Designing a minibinder against H/ACA ribonucleoprotein complex subunit 2

How does a small helical protein grip a surface where grease and charge sit side by side? This site on H/ACA ribonucleoprotein complex subunit 2 mixes prolines and other nonpolar residues with aspartates and glutamates, and much of it is loop. A binder has to cover the nonpolar parts without stranding polar groups that were comfortable in water.

The target sequence: MGKSKKEKRESQNLDDTQNSQDSKEVWEQKLKNMNAISKPLASRKLTKKLCKAIKKANGLKQTVKGIREVQKAVRKGGKGLVVFAGDISPIDVYCHMPVTCEEAGLPYCYVPSKEDIGSALGKTCCIIVMVKRHDDYADLYDELATAVSDLPMPL

The starting design, a 92-residue minibinder: DEIERERIRFYRRLFNRMVREARELIRESGAPDDPDYERSQEALAIFIQEFLRSIRIPPDLSLAELEAEKDSLIEEFKREFRAFLAEARRRQ

A model of the two together, with the target as the first chain:
């Protein structure tokens, strides 16, 4: 007789359903809110990995958040992987930042939703975050930086 | 193919550079904010994509030769975008 099933608090089933934002249906809804110029876009799978890296980095205080703060960090020679929310309007708020990243040689991409970036940071939303490399997640960071640098550009 | 990926990255850099240049040209024109902002962003993306499709970059150019062409491509884009803005103002 197993006491295992009930004493585990079917709360684990609740965990499995708590965030439908990872479902394909939720993903497709987020894509509908994106600006047409928010390119390159991470895939659904890459977006999950990016949010995981953001969360790990944030716990180690290895993130820079916000347009002015990221711009300042890059100006001072800071390095990192830069993630933009693709659903921000107007684009004038941030559209200079991809060029800033290109000039500094930094990998960057968009994910569909400012709420996903925010959630990874324990905040409601976030427009832009820079993730610094750190030994605790260096392999993940290096994988992501390469994948982001190689994202296709639909023409 | 490594060369193909580098050419894709080059087009990505051009696209994002052209977005910034186009927004600067719009701002310099002094036009008020477009009430149909979402459609204007779609039009910009289409304009840049069509421009990038229309340029004839020889497939055998090296990456160094591509980078050498970047500034002239940006200036050609700016010239065509200014004409686009002038035509749009005439209709509006």
């Amino acid at each position: 007789m197993g006491k295992s099933k009930k004493e585990k608090r079917e709360s684990q089933n609740l965990d499995d359903t708590q965030n439908s934002q990872d479902s394909k249906e939720v993903w497709e809804q987020k894509l509908k809110n994106m600006n047409a110029i928010s390119k390159p876009l991470a895939s659904r799978k890459l977006t999950k990995k990016l949010c995981k890296a953001i969360k790990k980095a944030n716990g180690l205080k290895q993130t820079v958040k916000g347009i002015r703060e990221v711009q300042k960090a890059v100006r001072k020679g800071g390095k990192g992987l830069v993630v933009f929310a693709g659903d921000i309007s107007p684009i004038d708020v941030y559209c200079h930042m991809p060029v800033t990243c290109e000039e500094a040689g930094l990998p960057y991409c968009y994910v569909p939703s400012k709420e996903d970036i925010g959630s990874a940071l324990g905040k409601t939303c976030c427009i832009i975050v820079m993730v610094k490399r750190h030994d605790d997640y260096a392999d993940l960071y290096d994988e992501l930086a390469t994948a982001v640098s190689d994202l296709p550009m639909p023409l | 193919d490594e060369i193909e990926r580098e050419r894709i990255r080059f087009y990505r850099r051009l696209f994002n550079r052209m977005v910034r240049e186009a927004r600067e040209l719009i701002r310099e024109s002094g036009a008020p904010d477009d009430p149909d902002y979402e459609r204007s962003q779609e039009a910009l993306a289409i304009f840049i994509q069509e421009f990038l499709r229309s340029i004839r970059i020889p497939p055998d150019l090296s990456l160094a030769e591509l980078e050498a062409e970047k500034d002239s491509l940006i200036e050609e884009f700016k010239r065509e975008f200014r004409a686009f803005l002038a035509e749009a103002r005439r209709r509006q």

The binder began with its arginine-rich first helix lying across the site and its second helix touching the target's loops. Each round made one mutation in the incumbent, the best design up to that point. All structures and changes in binding described here were predicted by computer, and none was measured.

Round 1. K70→Y replaced a lysine on the binder's third helix that had no lasting contact with the target. The mutation was predicted to be favorable for binding, and it went into the incumbent. The tyrosine did not engage the target either, so the contacts do not explain the gain. An effect on the binder's own fold is one possibility.

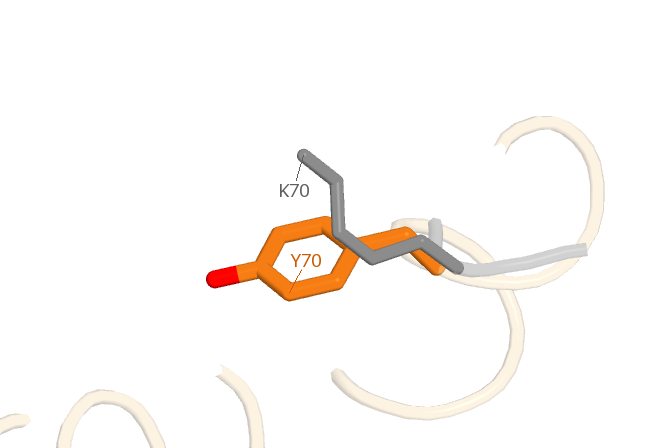
K70→Y, with the old side chain in gray and the new one in orange; target residues, blue in these close-ups, are too distant to be drawn here. Each close-up shows one of several predicted models, with close polar atoms joined by dashes; only those that persist from model to model count as bonds in the text.

Round 2. F15→N changed a first-helix phenylalanine that rested against the target's I37, K39 and M153. The variant was predicted to hold on far more loosely than the incumbent and was dropped. It could not be placed on the target with confidence. The ring had spanned two separate stretches of target loop, a job for which a small polar amide is probably ill suited.

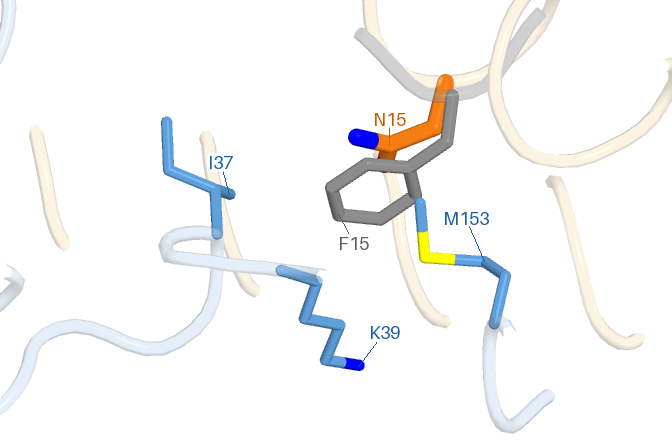
F15→N beside the target's I37, K39 and M153.

Round 3. R12→Y altered a busy first-helix position. The arginine lay against the target's P40, Y108 and M153, formed a salt bridge with E102 and hydrogen-bonded to the backbone of S149. With tyrosine there, the binder was expected to bind much less tightly, and R12 stayed. No reliable bound arrangement emerged. Tyrosine offers plenty of surface, but it lacks the positive charge and flexible reach that probably let arginine serve all these partners.

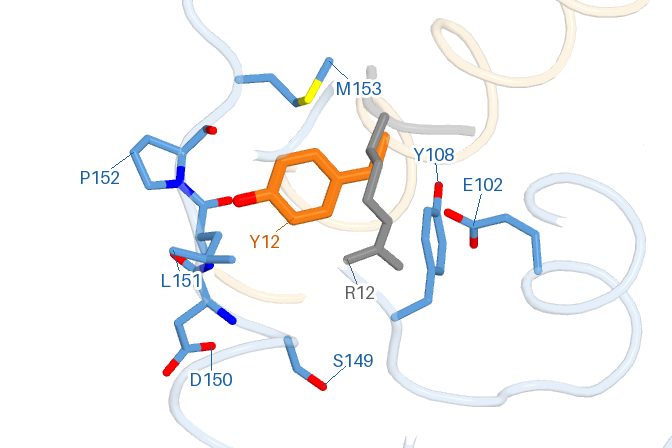
R12→Y laid onto the earlier design's pose, among target residues including E102, Y108, S149 and M153.

Round 4. R12→V put a short, branched side chain in place of the same arginine, the partner of the target's E102 and S149. This was computed to be strongly unfavorable for binding and was discarded. Again the binder's placement was uncertain. With both a large and a small uncharged replacement faring badly, the position seemed to need arginine's combination of length, charge and hydrogen-bond donors.

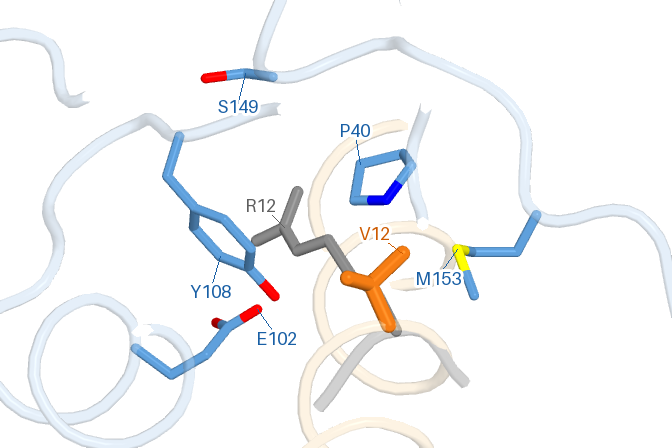
R12→V laid onto the earlier design's pose, with the target's P40, E102, Y108, S149 and M153.

Round 5. R9→N removed a first-helix arginine that formed a salt bridge with the target's D150. The modelled grip became far weaker than the incumbent's, so the arginine was retained. There was no trustworthy complex to inspect. Asparagine is short, neutral and a poor helix former, so lost charge pairing and a less stable helix could both have contributed.

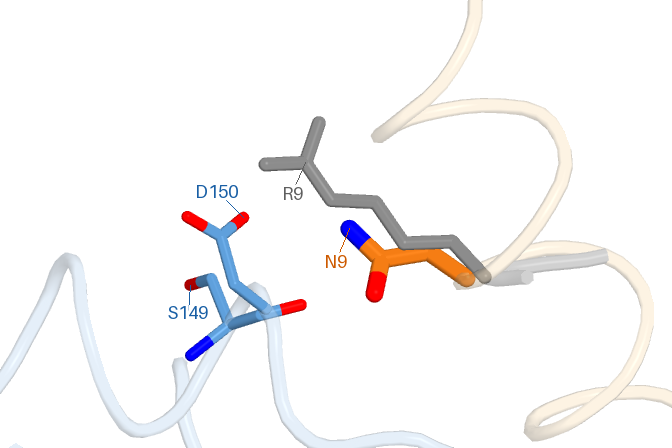
R9→N laid onto the earlier design's pose, near the target's S149 and D150.

Round 6. R17→E reversed the charge of a first-helix residue that leaned on the target's V99. Following this mutation, the binder was predicted to bind much less tightly, and the incumbent stood. The glutamate only grazed V99. The binder's R9 lost its salt bridge to D150, while R12 shifted away from the target's P40 and Y108 toward the backbone of V148 and L151. A likely cause was the arrival of a negative charge near the target helix that carries E102 and E103.

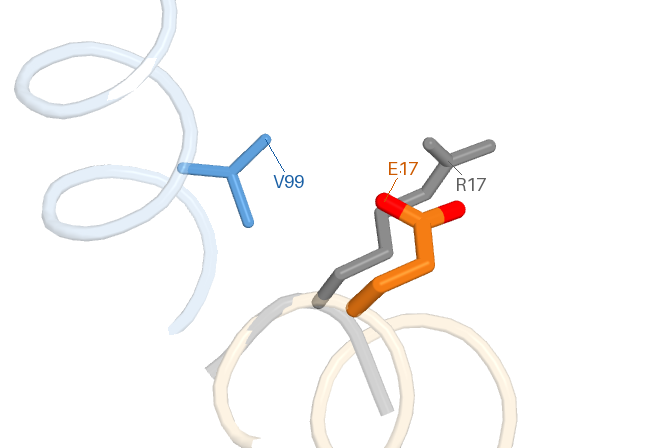
R17→E next to the target's V99.

Round 7. N16→Q added one methylene to a first-helix asparagine that touched the target's P98 and hydrogen-bonded to Y108 and the backbone of K39. The prediction was strongly unfavorable for binding, and N16 remained. The variant found no convincing position on the target. Since the amide group was unchanged, geometry was the probable trouble: hydrogen bonds need particular distances and angles, and a longer side chain can overshoot them.

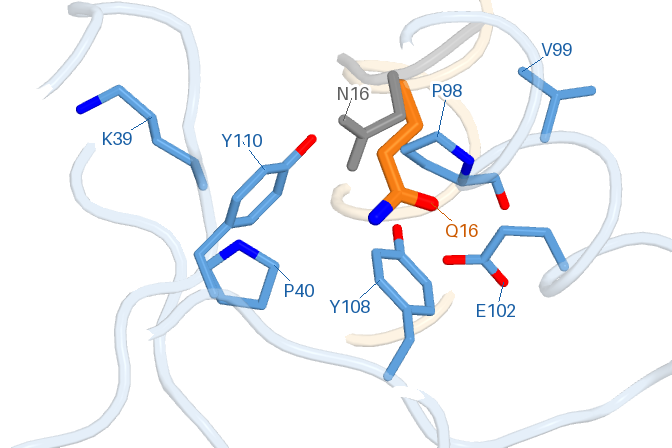
N16→Q laid onto the earlier design's pose, among target residues including K39, P98 and Y108.

Round 8. Y11→R exchanged a first-helix tyrosine that lay against L155, the target's C-terminal residue. The variant was predicted to hold on about as tightly as the incumbent and was not adopted. Arginine kept the contact with L155, presumably through the hydrocarbon part of its side chain. Elsewhere, the binder's L44 and R53 parted from the target's I37 and L155, respectively. The bridge from R9 to the target's D150 also disappeared, suggesting that its loss alone did not account for round 5.

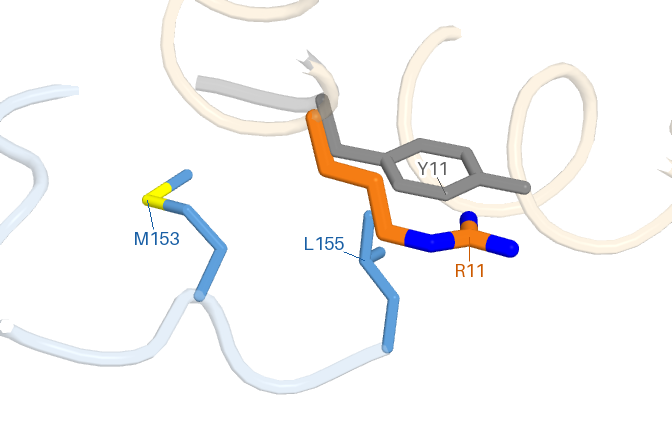
Y11→R with the target's M153 and L155.

Round 9. Y11→F took just the hydroxyl off that same tyrosine beside the target's L155. Binding was expected to be much weaker afterward, and the mutation was rejected. The phenylalanine left L155 and merely brushed M153, while the binder's R17 and R53 lost touch with the target's V99 and L155, respectively. Tyrosine and arginine both have polar tips, which may help position them here, but the contacts do not explain so large a penalty.

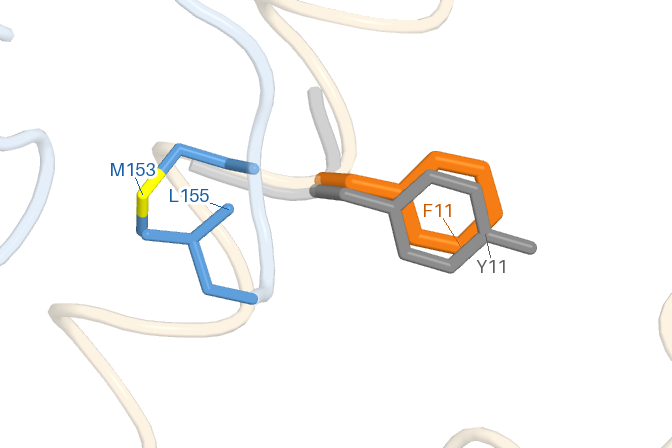
Y11→F with the target's M153 and L155.

Round 10. E42→N changed a second-helix glutamate that only skimmed the target's A36. It was computed to be unfavorable for binding, so E42 stayed. Asparagine made the same faint contact, and the binder's R53 came away from the target's L155. Little changed locally to explain the result, though asparagine's weaker preference for helices may have mattered.

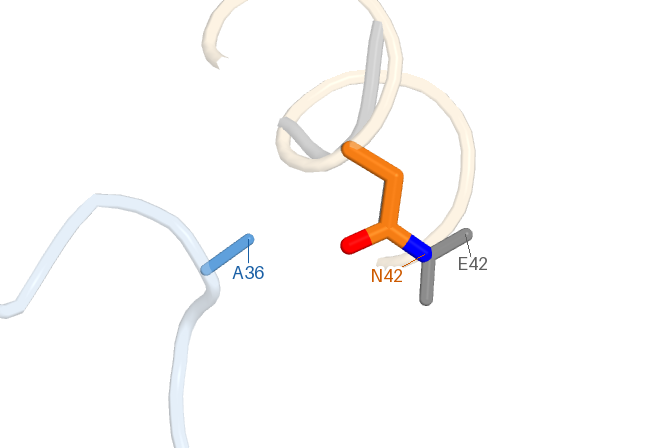
E42→N near the target's A36.

Round 11. R23→W replaced a first-helix arginine that lay along the target's I91 and C95 and formed a salt bridge with D92. The variant's predicted hold was looser than the incumbent's, and it was set aside. Tryptophan touched D92 and C95 but gave up both I91 and the salt bridge. The broad ring apparently could not make up for a side chain that paired a nonpolar stem with a charged tip.

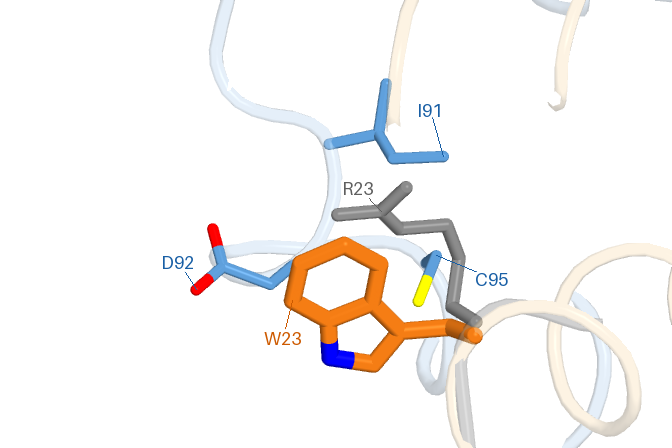
R23→W beside the target's I91, D92 and C95.

Round 12. L44→F enlarged a second-helix leucine that touched the target's I37. Following the mutation, the binder was predicted to bind far less tightly, and leucine was kept. The phenylalanine made no persistent contact with the target. The binder's R9 and R12 lost their salt bridges to D150 and E102, and R17 left V99, although R12 found new backbone partners in the target's V148 and L151. Such distant changes suggest that the ring did not fit and shifted how the first helix sat.

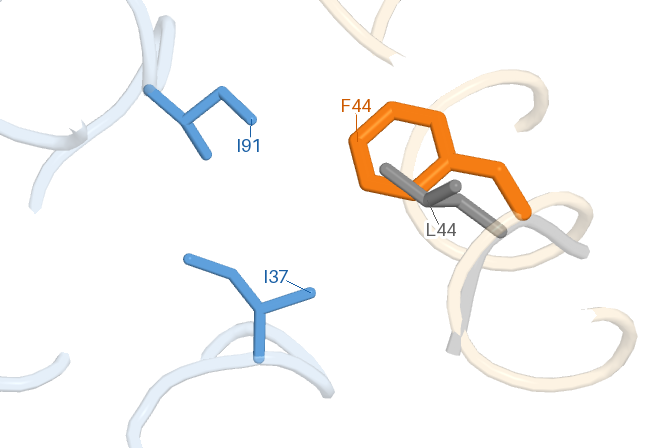
L44→F with the target's I37 and I91.

Round 13. R5→A trimmed an arginine near the start of the first helix that rested against the target's D150. The mutation was predicted to be unfavorable for binding and was not carried forward. Alanine scarcely reached D150. Even at the edge of the interface, a long positive side chain beside an acidic residue seemed to be useful.

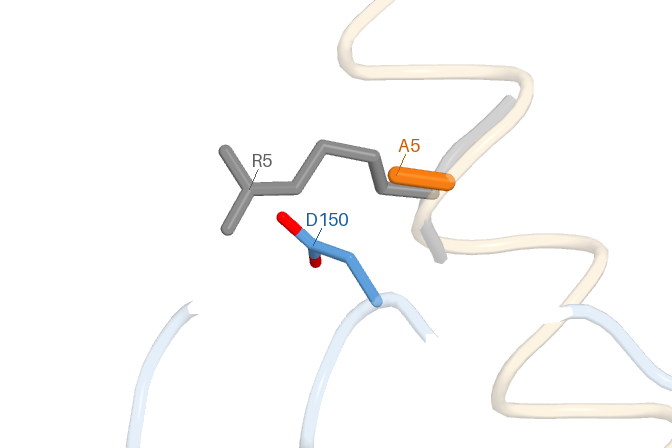
R5→A near the target's D150.

Round 14. R20→Y swapped a first-helix arginine that contacted the target's H96 and V99. The variant was computed to hold on more tightly and became the new incumbent. Tyrosine kept those contacts and extended them to C95, while the binder's R17 gained a salt bridge with the target's E103. The old arginine had no salt bridge with the target to lose, and a flat ring probably covered this face of the target helix better.

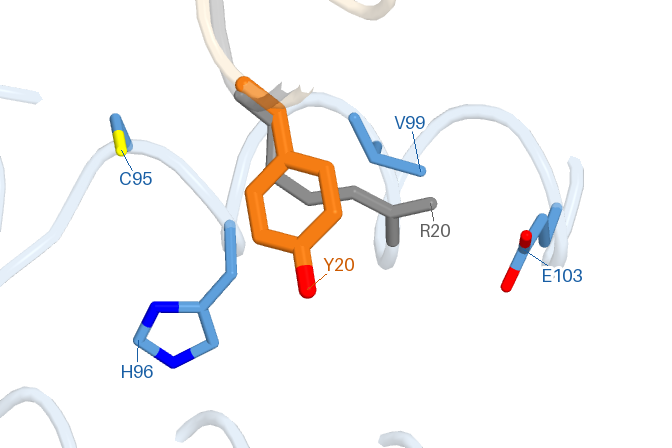
R20→Y with the target's C95, H96, V99 and E103.

Round 15. F15→N was tried again, now with Y20 present, on the phenylalanine that touched the target's I37, K39 and M153. The binder was expected to bind less tightly than the incumbent, and F15 stayed. This time the complex could be read: asparagine kept only M153, and the neighboring N16 lost its hydrogen bond to the target's K39 backbone. The ring therefore seemed both to cover the loop and to help hold its neighbor in register.

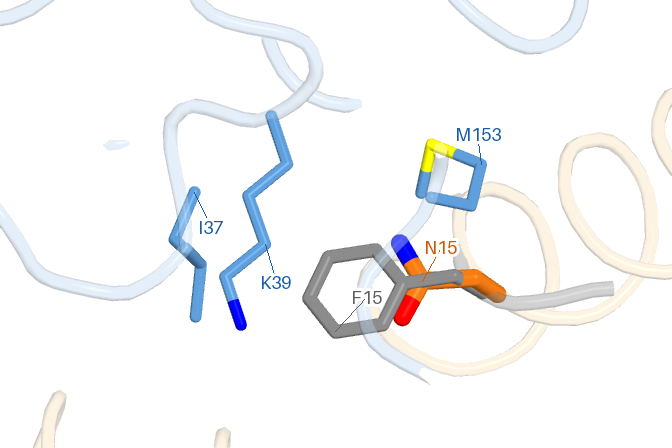
F15→N in the Y20 design, beside the target's I37, K39 and M153.

Round 16. Y11→G removed the whole side chain that lay against the target's L155. The computed effect was unfavorable for binding, so the tyrosine remained. Glycine had almost no contact with L155, and it also tends to loosen helices. Of the replacements tried here, only arginine preserved both that contact and the predicted binding, which suggests that covering L155 mattered.

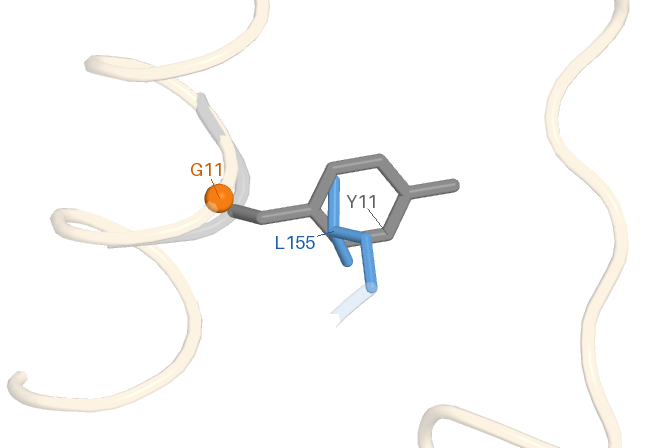
Y11→G near the target's L155.

Round 17. Q41→E turned an amide into a carboxylate on the second helix, where the glutamine touched the target's N35 and I91. The variant was predicted to grip more tightly and took over as the incumbent. Glutamate hydrogen-bonded to the target's N35, S89 and I91 backbone, and nestled against P90 and I91. The binder's Y37 gave up its contact with S89 and its own bond to that backbone. A carboxylate is a strong hydrogen-bond acceptor, and the new network apparently outweighed both those losses and the nearby negative charge of the target's D92.

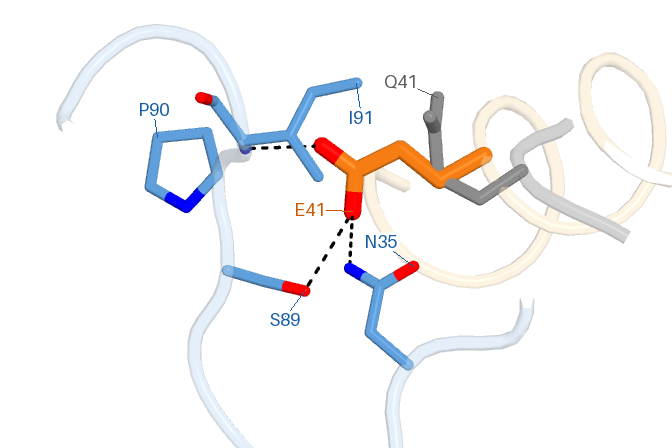
Q41→E among the target's N35, S89, P90 and I91.

Round 18. I48→V shortened a second-helix isoleucine that had no regular contact with the target. Following this mutation, the binder was expected to bind about as tightly as the incumbent, which was left unchanged. Valine also stayed clear of the target, and the loss of one carbon there appeared to matter little.

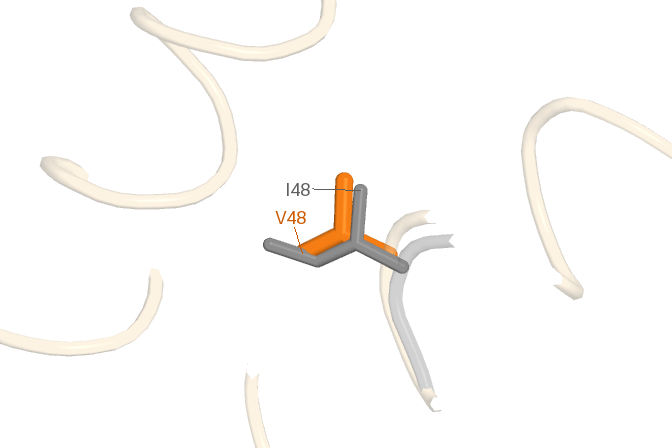
I48→V, with no target residue near enough to be drawn.

The best design overall came from round 17 and carried R20→Y/Q41→E/K70→Y. It was predicted to bind far better than the starting design, with a confidently modelled interface.

The final sequence: DEIERERIRFYRRLFNRMVYEARELIRESGAPDDPDYERSEEALAIFIQEFLRSIRIPPDLSLAELEAEYDSLIEEFKREFRAFLAEARRRQ

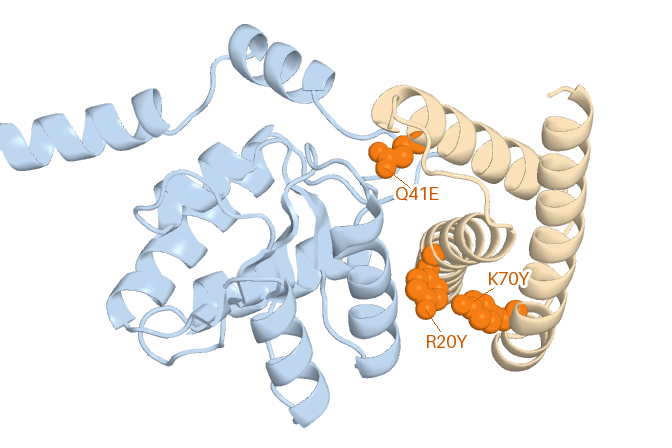
The whole final complex, with the target in pale blue, the binder in pale orange and the side chains that differ from the start as orange spheres.

So what does this target want? The predictions favored an interface carried mainly by the binder's first helix, with R12, F15 and N16 at its center. Position 12 called for a long cation reaching the target's E102 and the S149 backbone, position 15 for a large nonpolar ring across I37, K39 and M153, and position 16 for a short amide fitted between Y108 and the K39 backbone. Around that center, they favored arginines at binder positions 5 and 9 near the target's D150, at 17 near E103 and at 23 against D92, with tyrosine or arginine at 11 to cover L155.

The modelled gains at the interface came from a tyrosine at binder position 20, over the target's C95, H96 and V99, and a glutamate at 41, accepting hydrogen bonds from N35, S89 and the I91 backbone. Tyrosine at binder position 70 was also favored, for no reason visible in the contacts. The predictions argued against removing the arginines that face acidic residues, putting an acid at 17, or introducing asparagine at 42. They also warned against seemingly conservative swaps, since N16→Q, Y11→F and L44→F each brought a large predicted loss.